# Designing an antibody Fv against an ASCH domain-containing protein from Desulfovibrio

Target sequence: MHEKPLFIPLRTRHFADFEAGTKTVEYRQHKRQWNLRNVRVGRRATLSLGYNGGKRLYGVVTSADVRHSSTLPEYDRAAVLECYGGDVELICIGIRLEGNGNGR

Starting Fv, with its heavy (H:) and light (L:) chains each numbered sequentially: VH: QVQLQESGAELVRPGASVKLSCKASGYTSTSSDVNWVKQRPGQGLEWIGNIYTYDGDTNYNQKFKDKATLTVDKSSNTAYIQLSSPTSEDSAVYYCTREDDSDEYWGQGTTLTVSA VL: DIQLTQSPALMSASPGEKVTMTCSASSSVYFVYWYQQKPRSSPKPWIYLTSNLESGVPARFSGSGSGTSYSLTISSMEAEDAATYYCQQYDSTSWTFGGGTKLELK

Predicted starting complex, target first:
Amino acid sequence: MHEKPLFIPLRTRHFADFEAGTKTVEYRQHKRQWNLRNVRVGRRATLSLGYNGGKRLYGVVTSADVRHSSTLPEYDRAAVLECYGGDVELICIGIRLEGNGNGR
Amino acid sequence: QVQLQESGAELVRPGASVKLSCKASGYTSTSSDVNWVKQRPGQGLEWIGNIYTYDGDTNYNQKFKDKATLTVDKSSNTAYIQLSSPTSEDSAVYYCTREDDSDEYWGQGTTLTVSA
Amino acid sequence: DIQLTQSPALMSASPGEKVTMTCSASSSVYFVYWYQQKPRSSPKPWIYLTSNLESGVPARFSGSGSGTSYSLTISSMEAEDAATYYCQQYDSTSWTFGGGTKLELK
């Protein structure tokens, strides 16, 4: 059985940043499915605009590590604080897109 | 708040196929799969399998591969488990579970009774 | 195929006692998860990624372990802690539950 791609649903802003190539790392709280057992270098990734039926980009996990959000650049840390209400332990997921995201 | 509402209790004869449902409501998470868990009276938890809601792909515990069929209806945000040829061994509570980035949600459980 | 063995299957504790229960894996796993279940209720997520308490779980609970050996500890038993506790692990495609430890108030 082939390992399923890591499914990464994204909000509009972050999806657009991946599509443009200006974002290459996704941050998720280190909790539930977002752990180093599931997020492994070499695993395929599907980046989705929203959960259901949205536009998608395809890639590969190129890096995975856990770090505290207080160590992030201010812009990224501010987004974490807004989303989670404080600093949290994150899994940082480096992603390389395979070709352009099939923008057809 | 996300809630998983499972279908009501079922009483079926041996061999009569049955289909149980699990509907998600409230804020829908970014979870990619639904898992199903069986619990016989007074016994532990058994994982049956999962289904990915975005493409319908499934993984089954080998024990249940010929017993259970998992499906999903994305338009109603409802997952289903169909049990073929039920026997008394299938009498149990069936739970569905989903997760988002912050929380794990369990349905209330559906009791299936297969009459002798 | 990983099997989880919980010990003991049944135990009792008086209020104030320290409680420790174990979960042993047949081969090394990365994390275990713990669930609390009371009669006629669905399992409740309790501890995730081995040692992190779910929201609302009292601080008297802790989880620890690595490799093949994991434990759940209650530093001081309270009446509401009487329940059945299940450990769980999952890989990318399957879940495994332990057989459970039933904790009764003595």

None of these antibodies was made or assayed, so every structure and binding effect here is a computed prediction.

## H:Ser31 to Ile

H:Ser31, in CDR-H1, made a backbone hydrogen bond to the target's Tyr51. Replacing it with Ile was expected to enhance affinity, and this design became the running best.

The Ile packed against Tyr51, probably because a branched hydrocarbon covers an aromatic ring better than Ser can. Elsewhere, H:Tyr54 picked up a contact with the target's Lys4, and H:Ser102 hydrogen-bonded to its Gln29.

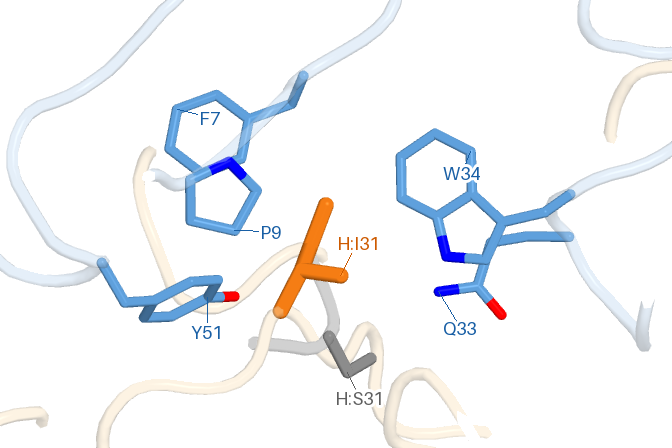
H:Ser31 to Ile near the target's Phe7, Pro9 and Tyr51, with the old side chain gray, the new one orange and target residues blue. Only one of the repeated predictions is pictured each time, with dashes for its possible hydrogen bonds; a bond that most other predictions lack is treated as absent in the text.

## H:Tyr52 to Phe, H:Thr53 to Ser and H:Tyr54 to Arg

These neighbors sat in CDR-H2. H:Tyr52 rested on the target's Lys4, H:Thr53 packed against and hydrogen-bonded to Tyr51, and H:Tyr54 lay on Lys4 and Phe7. The triple mutant was a far poorer predicted binder and was dropped.

It could not be placed reliably on the target. Arg may have been a poor substitute for a ring beside the positively charged Lys4, but the three mutations could not be judged separately.

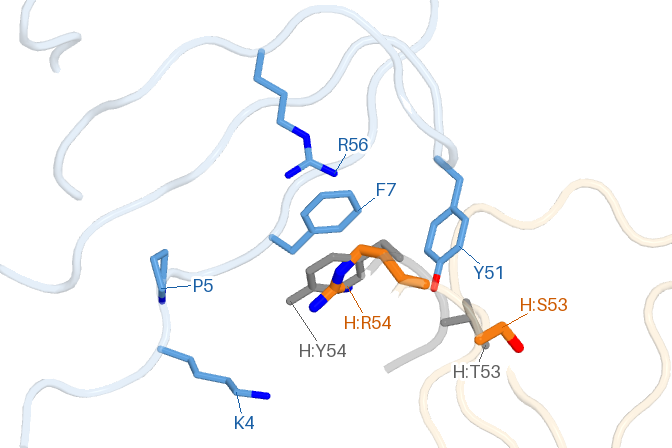
H:Tyr54 to Arg and H:Thr53 to Ser, with the target's Lys4, Phe7, Tyr51 and Arg56.

## H:Tyr54 to Trp and L:Gln88 to Glu

H:Tyr54 packed against the target's Lys4 and Phe7, while L:Gln88, in CDR-L3, hydrogen-bonded to its Arg32. Together, the mutations were expected to leave affinity about the same, so the running best stayed.

Trp touched Phe7 and Tyr51 but no longer Lys4, and Glu formed a salt bridge with Arg32. L:Tyr90 and L:Trp95 gained packing on that arginine as H:Glu104 lost it. The changes may simply have balanced out.

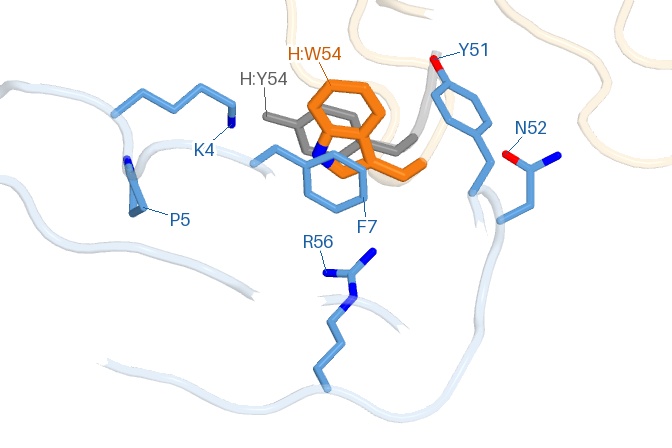
H:Tyr54 to Trp, with the target's Lys4, Phe7, Tyr51 and Arg56.

## H:Tyr54 to Glu and H:Asp103 to Glu

Here the ring lying on the target's Lys4 and Phe7 was changed along with H:Asp103, a CDR-H3 residue salt-bridged to the target's Lys31. The pair was expected to reduce affinity sharply and was not kept.

No dependable binding pose emerged. Glu at H:54 could in principle pair with Lys4, but it offers Phe7 no aromatic surface. Lengthening the acid at H:103 might also have upset its salt bridge.

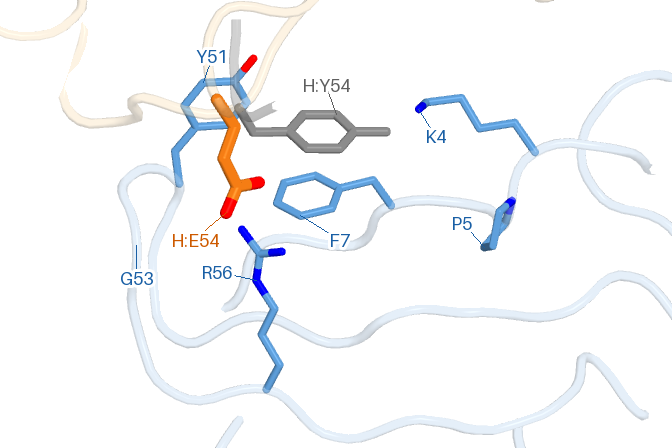
H:Tyr54 to Glu laid onto the earlier design's pose, with the target's Lys4, Phe7, Tyr51 and Arg56.

## H:Asp57 to Gln and L:Glu54 to Tyr

Both original residues formed salt bridges: H:Asp57 in CDR-H2 with the target's Lys4, and L:Glu54 in CDR-L2 with its Lys31. The result was a much poorer predicted binder, leaving the running best in place.

Its position on the target was uncertain. Each mutation removed a negative charge facing a lysine, a plausible cause, though either could have done most of the damage.

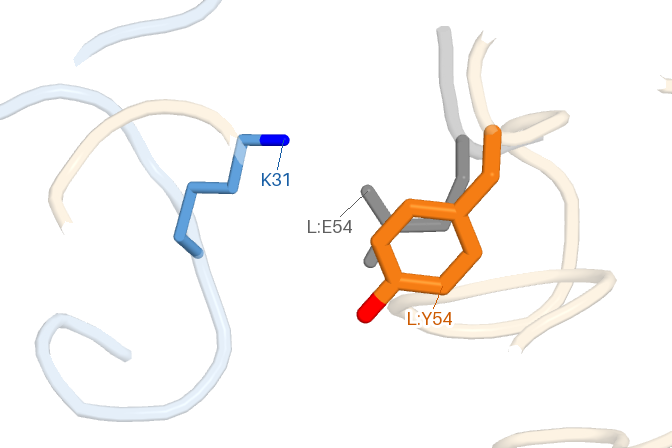
L:Glu54 to Tyr, with the target's Lys31.

## H:Asp33 to Tyr

H:Asp33, in CDR-H1, only grazed the target's Tyr51. Tyr in its place was expected to reduce affinity, and the mutation was set aside.

The complex could not be modelled with confidence, and so faint an original contact did not explain the loss.

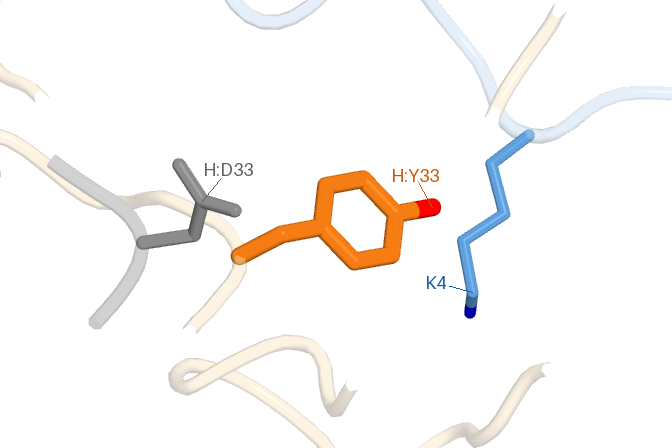
H:Asp33 to Tyr, with the target's Lys4.

## H:Ser32 to Ala

H:Ser32, also in CDR-H1, hydrogen-bonded through its backbone to the target's Tyr51. The Ala version was a far poorer predicted binder and went no further.

It had no trustworthy pose. Ala can make the same backbone bond, so that contact alone did not account for the result. A polar side chain here may have helped hold the loop in shape.

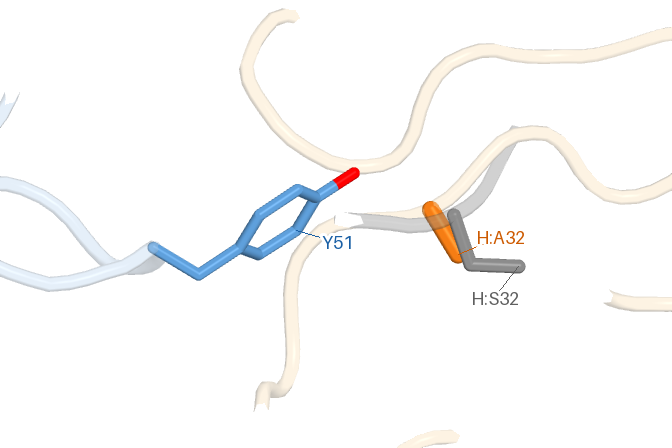
H:Ser32 to Ala laid onto the earlier design's pose, with the target's Tyr51.

## H:Ile31 to Ser, H:Asp101 to Ser and H:Glu104 to Asp

H:Ile31 packed against the target's Tyr51. In CDR-H3, H:Asp101 formed a salt bridge with Arg28 and a hydrogen bond with Trp34, while H:Glu104 lay along Arg32 and paired with its charge. Changing all three was expected to reduce affinity greatly, so the running best was retained.

No reliable pose was found. The design undid the earlier Ile mutation, removed one acid and shortened another, and any of these could have contributed.

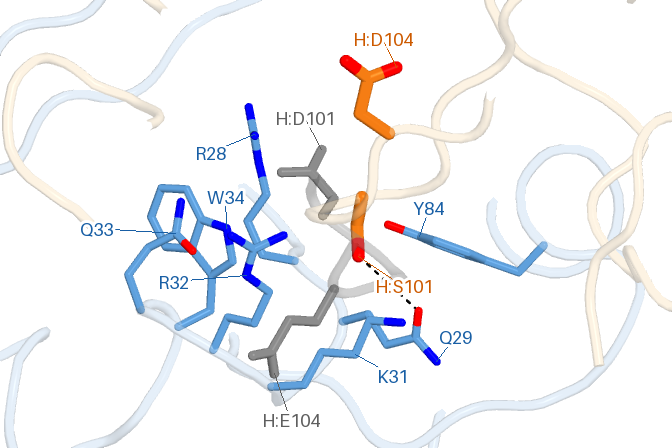
H:Asp101 to Ser and H:Glu104 to Asp, with the target's Arg28, Lys31, Arg32 and Trp34.

## H:Ser32 to Tyr, H:Tyr54 to Trp and L:Tyr90 to Asp

H:Ser32 had its backbone bond to the target's Tyr51, and H:Tyr54 covered Lys4 and Phe7. L:Tyr90, in CDR-L3, made a backbone hydrogen bond to Arg37. This combination was a far better predicted binder and took over as the running best.

H:Tyr32 hydrogen-bonded to the target's Arg28 and Trp34 and packed against Gln33 and Trp34. H:Trp54 kept the Lys4 and Phe7 contacts, and L:Asp90 formed salt bridges with both Arg32 and Arg37. H:Asp33 and H:Glu99 also gained hydrogen bonds to Gln33, although H:Ser102 lost its bond to Gln29. A closer fit around Gln33 and an acid between two arginines were both plausible sources of the gain.

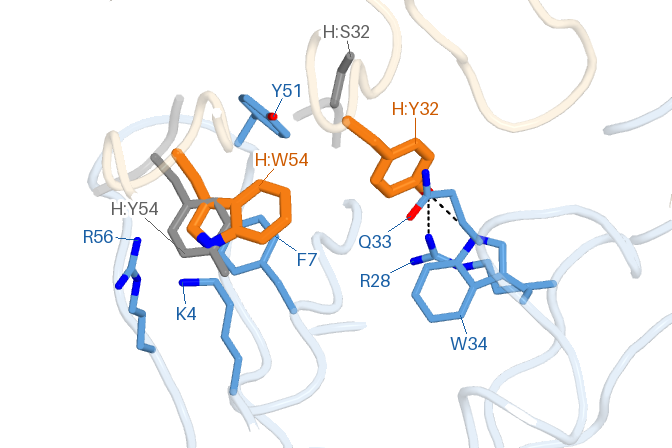
H:Tyr54 to Trp and H:Ser32 to Tyr, with the target's Lys4, Phe7, Arg28, Gln33 and Trp34.

## H:Tyr32 to Asn

The newly introduced H:Tyr32 touched the target's Arg28, Gln33 and Trp34. With Asn there, the design was neither a better nor a poorer predicted binder, and Tyr stayed.

Asn packed against Gln33 and hydrogen-bonded to it, while H:Asp33 lost its own bond to that residue. The backbones of H:Ser29 and H:Thr30 gained bonds to the target's Tyr51. The ring therefore seemed dispensable when another polar side chain took its place.

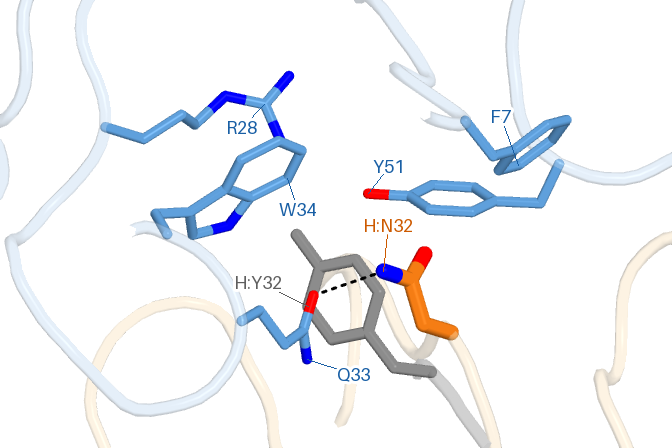
H:Tyr32 to Asn, with the target's Arg28, Gln33, Trp34 and Tyr51.

## H:Trp54 to Tyr

H:Trp54 lay against the target's Lys4 and Phe7. Restoring Tyr was expected to make little difference to affinity, and the running best kept Trp.

Tyr covered the same residues and also reached Tyr51, so either ring appeared to serve. The earlier large gain thus probably came from H:32, L:90 or both. Tolerance of Asn at H:32 hinted at L:Asp90, but that mutation was never tried alone.

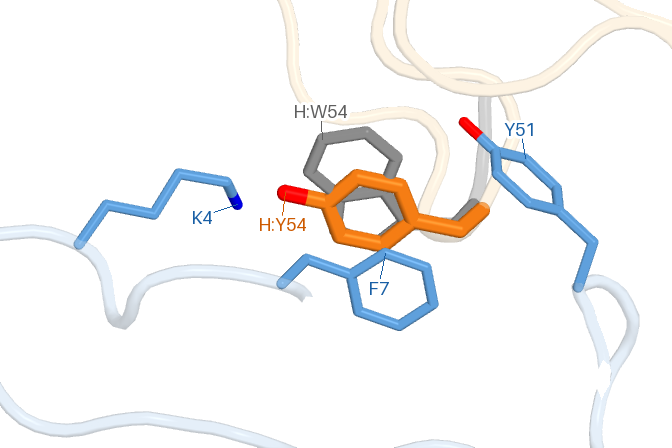
H:Trp54 to Tyr, with the target's Lys4, Phe7 and Tyr51.

## L:Asn52 to Lys and L:Gln88 to Glu

L:Asn52, in CDR-L2, barely reached the target's Glu89, and L:Gln88 hydrogen-bonded to its Arg32. The two mutations were expected to enhance affinity, and both were carried into the new running best.

Lys formed a salt bridge with Glu89, and Glu formed one with Arg32, so each neutral amide had become a complementary charge. L:Glu88 had brought no net gain in an earlier combination, which pointed tentatively to the Lys, but the background had changed since then.

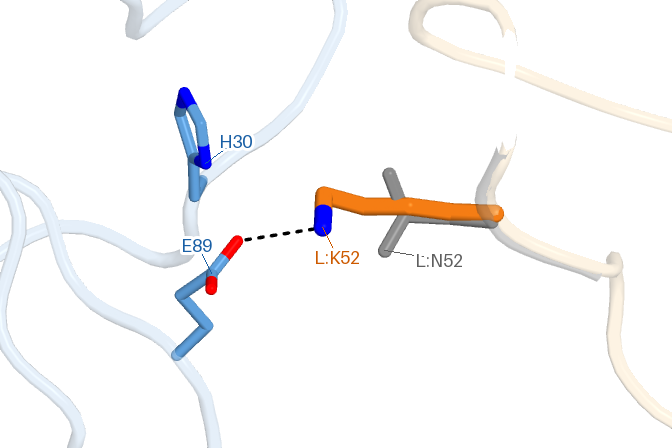
L:Asn52 to Lys, with the target's His30 and Glu89.

## H:Tyr52 to Phe

H:Tyr52 packed against the target's Lys4. Removing its hydroxyl gave an equally good predicted binder, and the running best was unchanged.

Phe held the same contact, and H:Thr30 gained packing on the target's Pro9. The ring, lying against the lysine, was probably what mattered. This also made Phe a less likely culprit in the earlier CDR-H2 triple mutant.

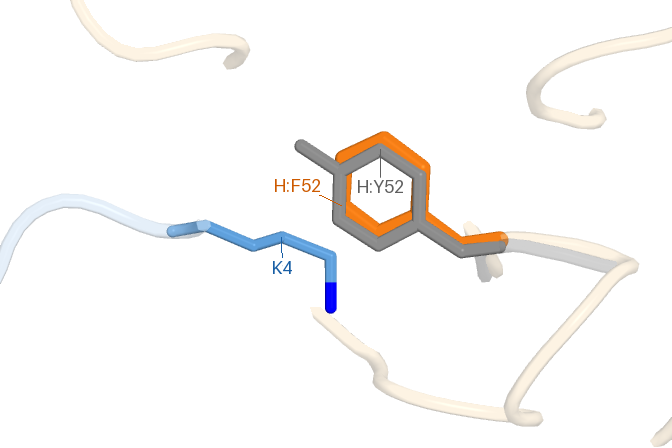
H:Tyr52 to Phe, with the target's Lys4.

## H:Ser29 to Phe, H:Asp33 to Tyr and H:Thr53 to Arg

H:Ser29, in CDR-H1, only brushed the target's Pro9 and Tyr51. H:Asp33 hydrogen-bonded to Gln33, and H:Thr53 to Tyr51. Affinity was expected to stay roughly level, and none of the mutations was adopted.

Phe packed against the target's Arg11 and Tyr51, but Tyr found no stable partner and Arg just skimmed Tyr51 and Asn52. H:Ile31 lost a backbone bond to Tyr51, and H:Trp54 lost contact with Lys4. The new packing may have offset these losses. Tyr at H:33 had been unfavorable earlier, so its effect seemed to depend on the surrounding design.

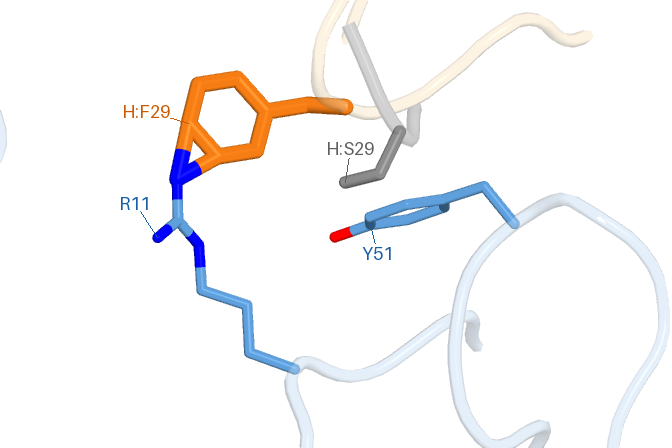
H:Ser29 to Phe, with the target's Arg11 and Tyr51.

## H:Tyr52 to Phe and H:Thr53 to Arg

H:Tyr52 rested on the target's Lys4, and H:Thr53 hydrogen-bonded to its Tyr51. The double mutant was a comparable predicted binder and did not replace the running best.

Phe stayed on Lys4, while Arg packed against Tyr51, as did H:Tyr32. That packing may have made up for the missing hydrogen bond.

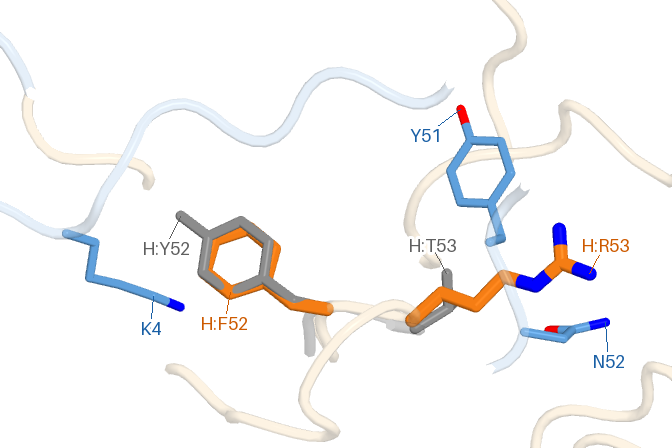
H:Thr53 to Arg and H:Tyr52 to Phe, with the target's Lys4, Tyr51 and Asn52.

## What this target wants from a binder

The best design overall was the one that added L:Asn52 to Lys and L:Gln88 to Glu. It also carried H:Ser31 to Ile, H:Ser32 to Tyr, H:Tyr54 to Trp and L:Tyr90 to Asp. It was a far better predicted binder than the starting Fv, with a confidently modelled interface.

Final sequence: VH: QVQLQESGAELVRPGASVKLSCKASGYTSTIYDVNWVKQRPGQGLEWIGNIYTWDGDTNYNQKFKDKATLTVDKSSNTAYIQLSSPTSEDSAVYYCTREDDSDEYWGQGTTLTVSA VL: DIQLTQSPALMSASPGEKVTMTCSASSSVYFVYWYQQKPRSSPKPWIYLTSKLESGVPARFSGSGSGTSYSLTISSMEAEDAATYYCEQDDSTSWTFGGGTKLELK

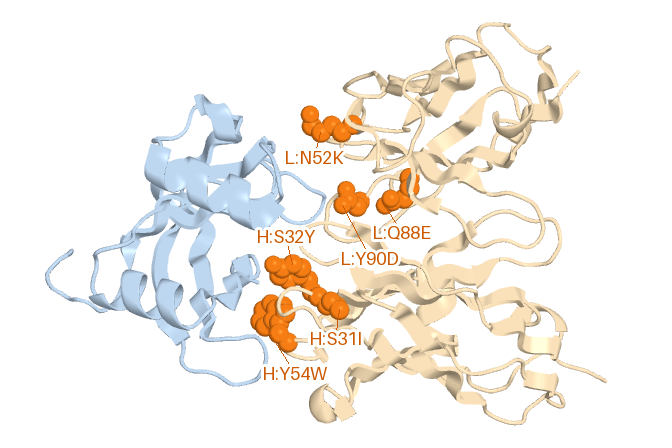
The final complex, with the target pale blue, the binder pale orange and side chains that differ from the start as orange spheres.

Above all, the predictions favored acids facing the target's basic residues. Its Arg32 paired with H:Glu99, H:Glu104, L:Glu88 and L:Asp90, and its Arg37 with L:Asp90 and L:Asp91. Arg28 paired with H:Asp101, and Lys4 with H:Asp55 and H:Asp57. The target's Glu89 called for the opposite charge, supplied by L:Lys52.

They also favored aromatic rings over the target's Lys4 and Phe7, with Tyr or Phe at H:52 and Tyr or Trp at H:54. Near its Tyr51, Ile was preferred to Ser at H:31, and a polar Tyr or Asn at H:32 suited Gln33.

The predictions argued against Ala at H:32 and, less firmly because they came in combinations, against a charged residue at H:54 or the removal of acids facing the target's Lys4, Arg28 and Lys31.